The target is an orphan protein.

Target sequence: MRLSRFLATHFYHSEELCHALAIDEDTLGDWQQNGLFPKPSYCIKNQLSCSSYSGLYECEEYDDYYPRGCVNWGQGLAKQKIESSSHAFNYFAQQYTASLTKLAQQGFEFNEELFGCELEEHLQQVWQQFLCSKYGVLTQNGLIDEMAAVDIGRLIVDDITELRTKANLTQDERIKLHPALKLLNRALSHGADHEKQQTLRTRYIDALVLKYDLSVK

Starting binder sequence: MKSKYERAIEFLLRLIRSALKRLDDARNSDDGDPEQADFLISLIFSALDRAIEVIEEEEEEEQ

Predicted complex (target, then binder):
Amino acid sequence: MRLSRFLATHFYHSEELCHALAIDEDTLGDWQQNGLFPKPSYCIKNQLSCSSYSGLYECEEYDDYYPRGCVNWGQGLAKQKIESSSHAFNYFAQQYTASLTKLAQQGFEFNEELFGCELEEHLQQVWQQFLCSKYGVLTQNGLIDEMAAVDIGRLIVDDITELRTKANLTQDERIKLHPALKLLNRALSHGADHEKQQTLRTRYIDALVLKYDLSVK
Amino acid sequence: MKSKYERAIEFLLRLIRSALKRLDDARNSDDGDPEQADFLISLIFSALDRAIEVIEEEEEEEQ
Repeated sequence: MRLSRFLATHFYHSEELCHALAIDEDTLGDWQQNGLFPKPSYCIKNQLSCSSYSGLYECEEYDDYYPRGCVNWGQGLAKQKIESSSHAFNYFAQQYTASLTKLAQQGFEFNEELFGCELEEHLQQVWQQFLCSKYGVLTQNGLIDEMAAVDIGRLIVDDITELRTKANLTQDERIKLHPALKLLNRALSHGADHEKQQTLRTRYIDALVLKYDLSVK
Repeated sequence: MKSKYERAIEFLLRLIRSALKRLDDARNSDDGDPEQADFLISLIFSALDRAIEVIEEEEEEEQ
């Protein structure tokens, strides 16, 4: 899939995002400046060459793209009347921990040992990754539930496989690994064509399915 | 063995305990951060509210 089609299919450019949120671009800029809203996931510079009866015309156009879940986030900012970065972080953390609760209900086990740090520190790291738009590239839609799923799924895989270095897995480890891979499969972006060999999907799903022979059997 | 409701409650209780421990450590330290304390208190209340919701969901499913 061409990059332009991938972006048009899975993302909003800034004008579409602002329309969906019923805000202007100045408001979006203010949110970003104040640490309330993530940076774009993709910044595109288009170099166009147009040939017509009028001759050759060349120009540059710039577009910023955001995951569709940025609408959900922006709607939350407006509804909760969030105006400070600390309030935004508290709101984000509440939603992220609600997502973790859902994962616990599904049977996924995790604790501070899995995170490698205290939960508050993990939440701060996730917040910064959200603002810098890592999750806008990594997740299917940029939703907080997907961010939690990617984090937990990746951490479980890394724990079972010792950072994907284990040569062999026991049957019990294979049984525990399979749900984590399914979780990642649901939450991870497929990526643009130029990204596909470097994606988390390739490294954490495709490579491990092959390495450990994790087909349907 | 454990129901999905028990798993959710266990996670939320561990979250609350962790936040309380951080508050206790901050009280016993000279470098208290009011924003951190406000965040931890907010997180505790949010986790308690979620736990109540989980209990209510369990009761609704049983009916």

All structures and binding effects here come from computation, not measurement.

## Variant 1: position 7

Arg7→Tyr, in the binder's first helix, ranks far lower than the starting design, our initial template. Arg7 hydrogen-bonds to the backbone of target Ala104 and Gln105 and lies against Gly107. Tyrosine touches Ala104 and Gly107 and bonds to target Glu109, but loses the backbone bonds. Arginine suits the free carbonyls at a helix end, so that loss probably matters, though bonds elsewhere also shift.

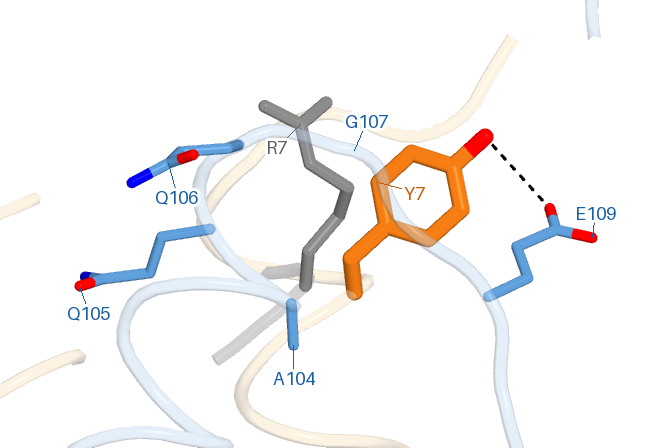
Arg7→Tyr near target Ala104, Gln105, Gly107 and Glu109, with the old side chain gray, the new one orange and the target's residues blue. Throughout, dashed lines are the polar contacts of just the one model drawn; the description keeps to bonds found in a majority of the models.

## Variant 2: both helices

With Ala8→Arg + Leu12→Phe + Ser18→Ala + Leu43→Arg, predicted affinity falls sharply. No reliable bound arrangement emerges. In the template, Ala8 sits against target Gln105, Leu12 rests on Thr101, Ser18 bonds to Glu112, and Leu43, in the second helix, grazes Thr97 and Leu123. Crowding or a buried charge could be responsible, but no swap can be singled out.

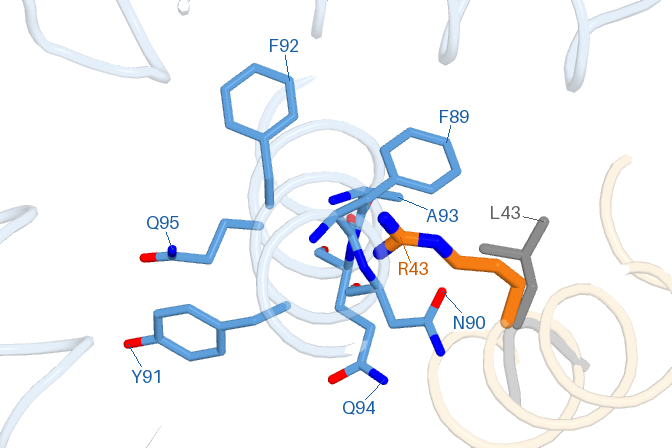
Leu43→Arg, overlaid on the template's pose, near target Phe89, Asn90, Ala93 and Gln94.

## Variant 3: position 7 again

Arg7→Gln ranks lower. Glutamine keeps the contact with target Gly107 but not the backbone bonds to Ala104 and Gln105, and a new bond from binder Glu57 to Gln105 does not compensate. Both replacements lose these bonds, suggesting that arginine's reach and hydrogen-bond donors matter here.

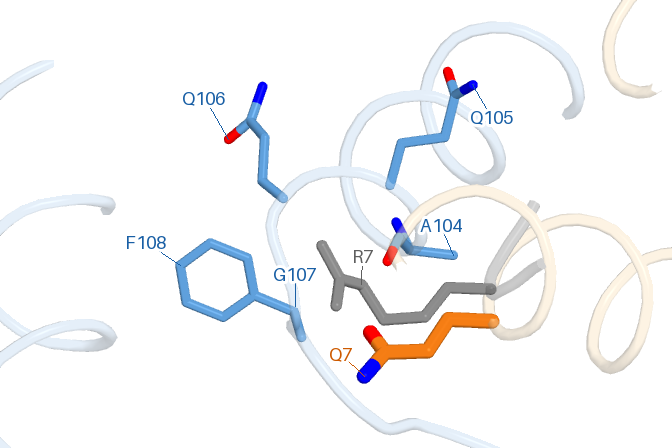
Arg7→Gln beside target Ala104, Gln105 and Gly107.

## Variant 4: positions 11, 22, 46 and 50

The calculation strongly disfavors Phe11→Leu + Arg22→Ile + Ser46→Lys + Arg50→Ser. It cannot place this binder with confidence. Phe11 normally fills a largely nonpolar patch of target Leu100, Thr101, Ala104 and Phe110, while Arg22 forms salt bridges with Glu118 and Glu120. Ser46 touches Gln94, and Arg50 lies along Ala98 and Thr101. Losing the ring and the salt bridges together is a plausible cause.

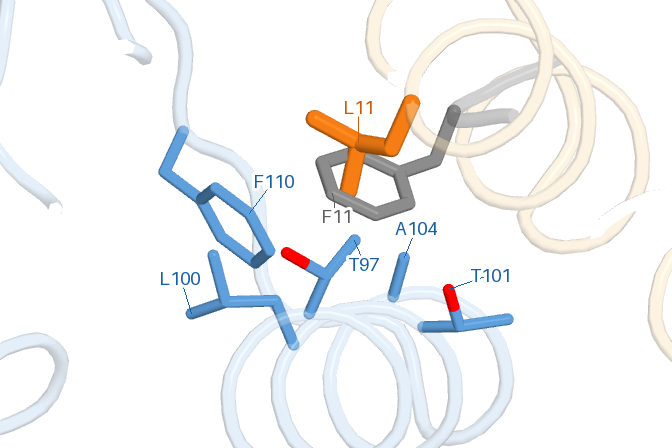
Phe11→Leu among target Leu100, Thr101, Ala104 and Phe110.

## Variant 5: charges and a ring

Arg14→Glu + Arg22→Lys + Phe39→His + Glu62→Ala leaves predicted affinity about the same. Positions 14 and 62 have no lasting target contact before or after. Lys22 keeps the salt bridge to target Glu118 but only touches Glu120. Phe39 lies against target Phe89, Asn90, Ala93 and Glu120; histidine gives up Ala93 and adds hydrogen bonds to Asn90 and Glu120. Polar bonds may offset lost packing. The template stays unchanged.

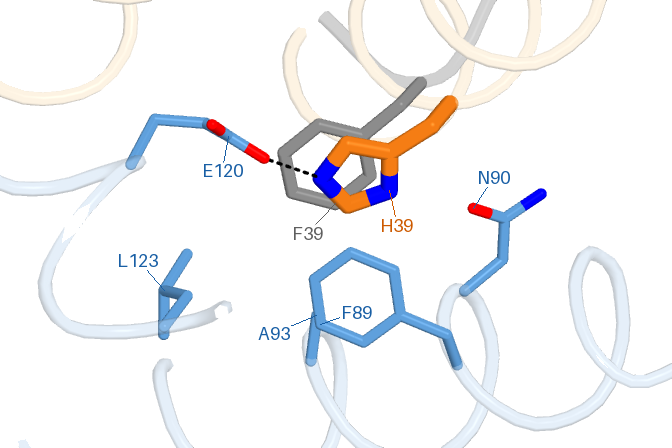
Phe39→His with target Phe89, Asn90, Ala93 and Glu120.

## Variant 6: two phenylalanines

Predicted affinity decreases steeply for Phe11→Tyr + Phe39→Leu. The resulting pose is too uncertain to read. Tyrosine brings a hydroxyl to the nonpolar patch around target Leu100 and Phe110, while leucine removes the flat ring beside Phe89. Either could hurt.

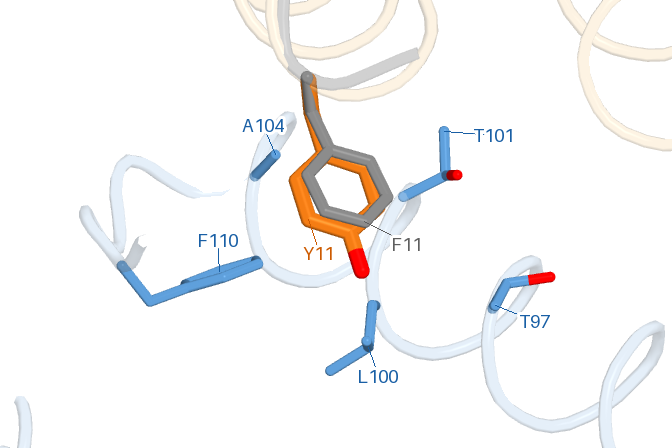
Phe11→Tyr, overlaid on the template's pose, near target Leu100, Thr101, Ala104 and Phe110.

## Variant 7: position 8

Ala8→Gly ranks higher. Alanine's methyl group presses on target Gln105, whereas glycine only brushes Gln105 and Thr101, and binder Arg7 now also lies against Gln105. Glycine usually costs helix stability, but here the extra room may let the helix settle against the target. This becomes the template.

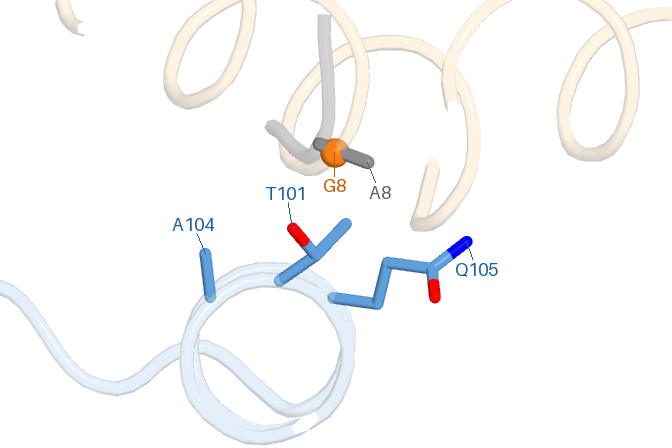
Ala8→Gly opposite target Thr101, Ala104 and Gln105.

## Variant 8: positions 4, 5, 35 and 39

Lys4→Arg + Tyr5→Arg + Glu35→Gln + Phe39→Met is heavily disfavored by the calculation. No dependable complex is found. In the template, Lys4 rests on target Gln105, while Tyr5 and Glu35 only skim Gln105 and Ser86, respectively. Phe39 has the broadest contact, so losing its ring is a suspect, as in variant 6, though neither variant isolates it.

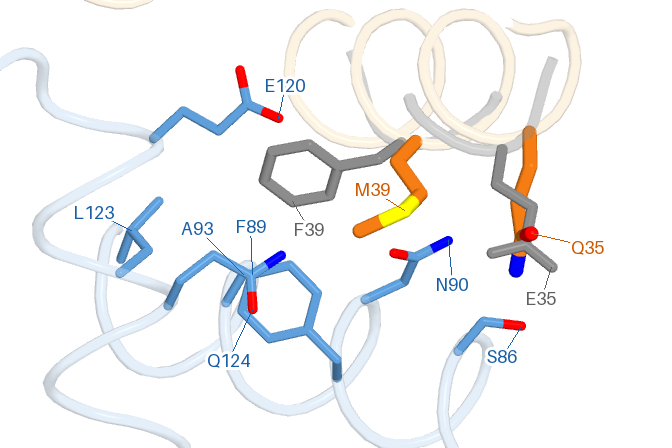
Phe39→Met + Glu35→Gln, overlaid on the template's pose, near target Ser86, Phe89, Asn90 and Glu120.

## Variant 9: positions 15 and 22

Predicted affinity rises with Leu15→Val + Arg22→Lys. The smaller valine keeps leucine's contacts with target Thr97 and Leu119. Lysine retains the Glu118 salt bridge and touches Glu120 without bridging to it, and binder Ser42 loses its bond to Gln94. These contacts do not explain the gain, and neither swap is tested alone. Both enter the template.

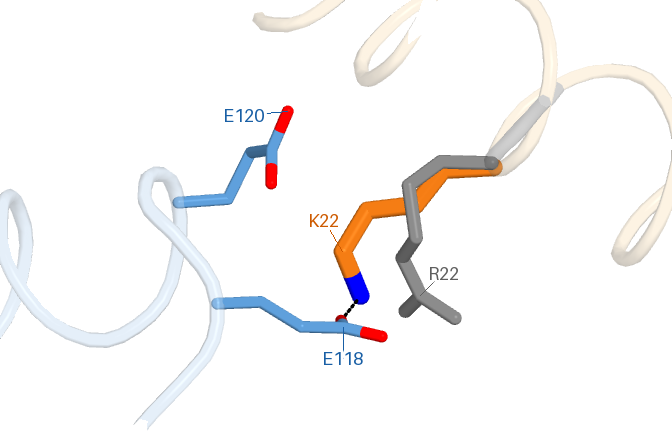
Arg22→Lys facing target Glu118 and Glu120.

## Variant 10: positions 37 and 45

Ala37→Gln + Phe45→Ile ranks about level with the template. Neither of these second-helix positions holds a steady target contact with either side chain, which probably explains the indifference. The swaps are not kept.

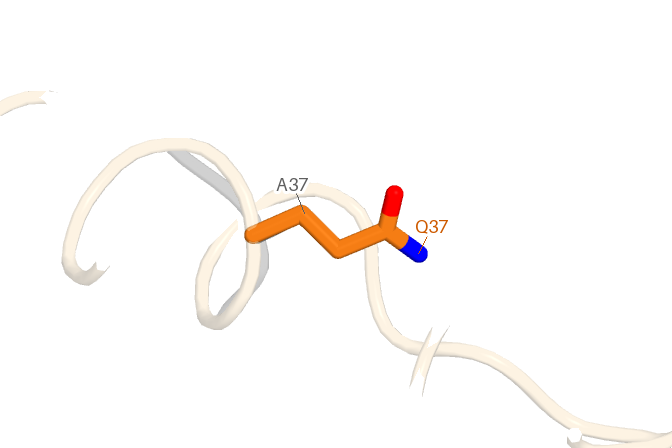
Ala37→Gln, with no target residue close enough to draw.

## Variant 11: position 15

For Val15→His, predicted affinity falls a long way. Valine touches both target Thr97 and Leu119, but histidine keeps only Leu119. Added contacts from binder Phe11 and Arg50 do not rescue it. A polar ring seems a poor fit for a spot that accepts leucine and valine.

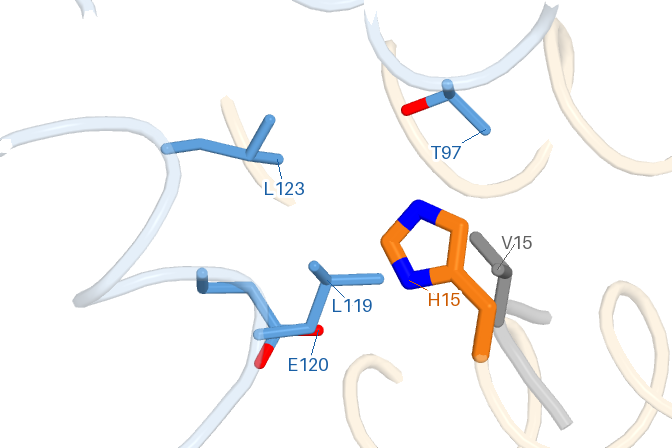
Val15→His near target Thr97 and Leu119.

## Variant 12: position 14

Arg14→Glu makes no real difference to predicted affinity. Neither residue engages the target consistently, so even reversing the charge seems to matter little, in keeping with variant 5. The template retains Arg14.

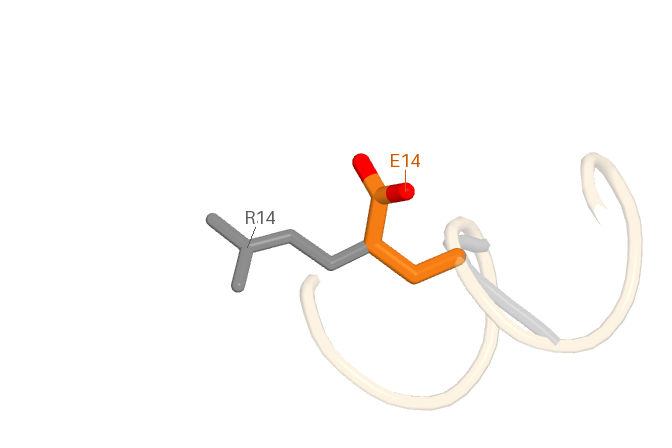
Arg14→Glu, with no target residue near enough to show.

## Variant 13: positions 4, 22, 39 and 46

Lys4→Phe + Lys22→Ala + Phe39→Tyr + Ser46→Asn ranks far lower. Its placement on the target is unresolved. Alanine cannot make Lys22's salt bridge to target Glu118, and tyrosine adds a hydroxyl to the ring beside Phe89 and Ala93. The residues touching Gln105 and Gln94 change too. Variant 4 also removes the charge at 22 and fares badly, which is suggestive but not proof.

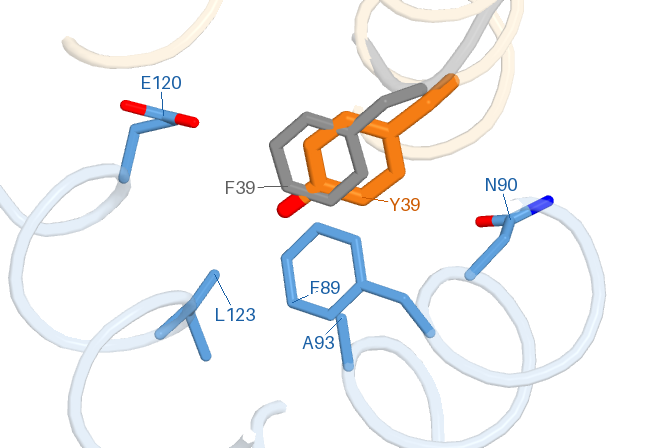
Phe39→Tyr beside target Phe89, Asn90, Ala93 and Glu120.

## Variant 14: positions 18, 40, 50 and 54

The calculation favors Ser18→Tyr + Leu40→Phe + Arg50→Met + Val54→Ile. By now Ser18 hardly reaches target Glu112, whereas tyrosine lies against Glu118 and Leu119 and hydrogen-bonds to Glu118 and the Glu120 backbone. Phe40 rests on Glu120, which leucine only grazed, although Lys22 loses its contact there.

Met50 trades arginine's faint contacts with Thr101 and Gln105 for packing on Thr97 and Ala98, a surface suited to an uncharged side chain. Ile54, like valine, stays marginal near Gln105. Filling gaps at the interface probably helps, but the credit belongs to the set, and all four swaps join the template.

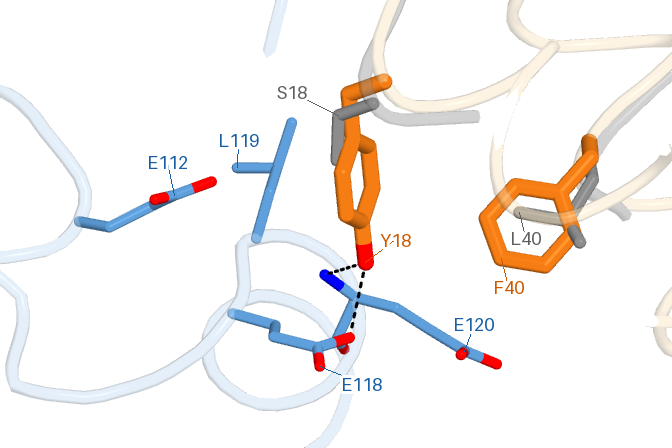
Ser18→Tyr + Leu40→Phe around target Glu112, Glu118, Leu119 and Glu120.

## Variant 15: position 46

With Ser46→Tyr, the ranking is essentially unchanged. Tyrosine keeps serine's contact with target Gln94 and adds a hydrogen bond to Gln95. That bond may be worth little if it merely replaces bonds to water. Ser46 stays.

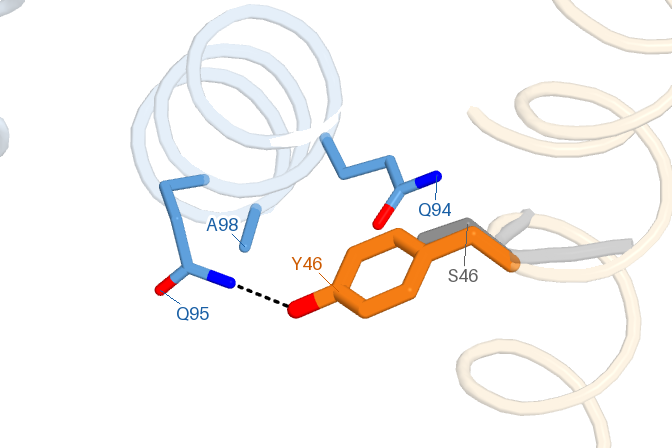
Ser46→Tyr near target Gln94, Gln95 and Ala98.

## What the predictions favor

The best design is variant 14, which ranks far higher than the start and has a confidently modelled interface. It carries Ala8→Gly + Leu15→Val + Ser18→Tyr + Arg22→Lys + Leu40→Phe + Arg50→Met + Val54→Ile.

Final binder sequence: MKSKYERGIEFLLRVIRYALKKLDDARNSDDGDPEQADFFISLIFSALDMAIEIIEEEEEEEQ

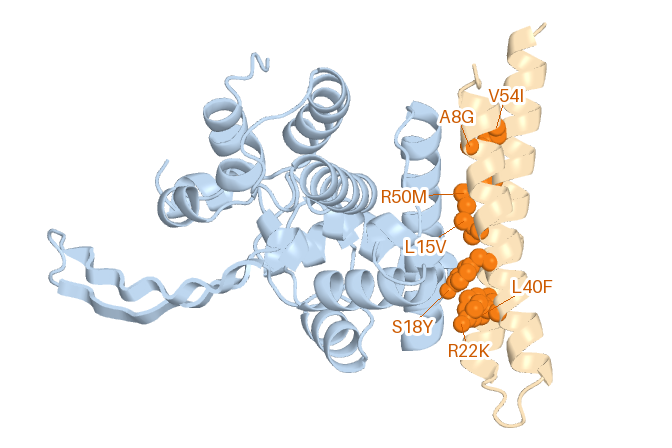
The final complex, with the target pale blue, the binder pale orange and side chains that differ from the start as orange spheres.

The clearest preferences come from single swaps in the binder's first helix: arginine at 7 to reach the backbone of target Ala104 and Gln105, glycine over alanine at 8, and an aliphatic residue rather than histidine at 15, against Thr97 and Leu119.

Combined swaps give weaker evidence for the rest. The predictions favor keeping Phe11 on the target's Leu100 and Phe110 patch, a positive charge at 22 for Glu118, and phenylalanine, or possibly histidine, at 39 beside Phe89. They also favor, as a group, Tyr18 and Phe40 around target Glu118 to Glu120 and Met50 on Thr97 and Ala98.

Swaps at 14, 37 and 45, and tyrosine at 46, offer little predicted gain. What the calculation argues against is giving up Arg7's backbone bonds, putting a polar ring at 15, or making combined swaps that disturb Phe11 or remove the ring at 39 or the charge at 22.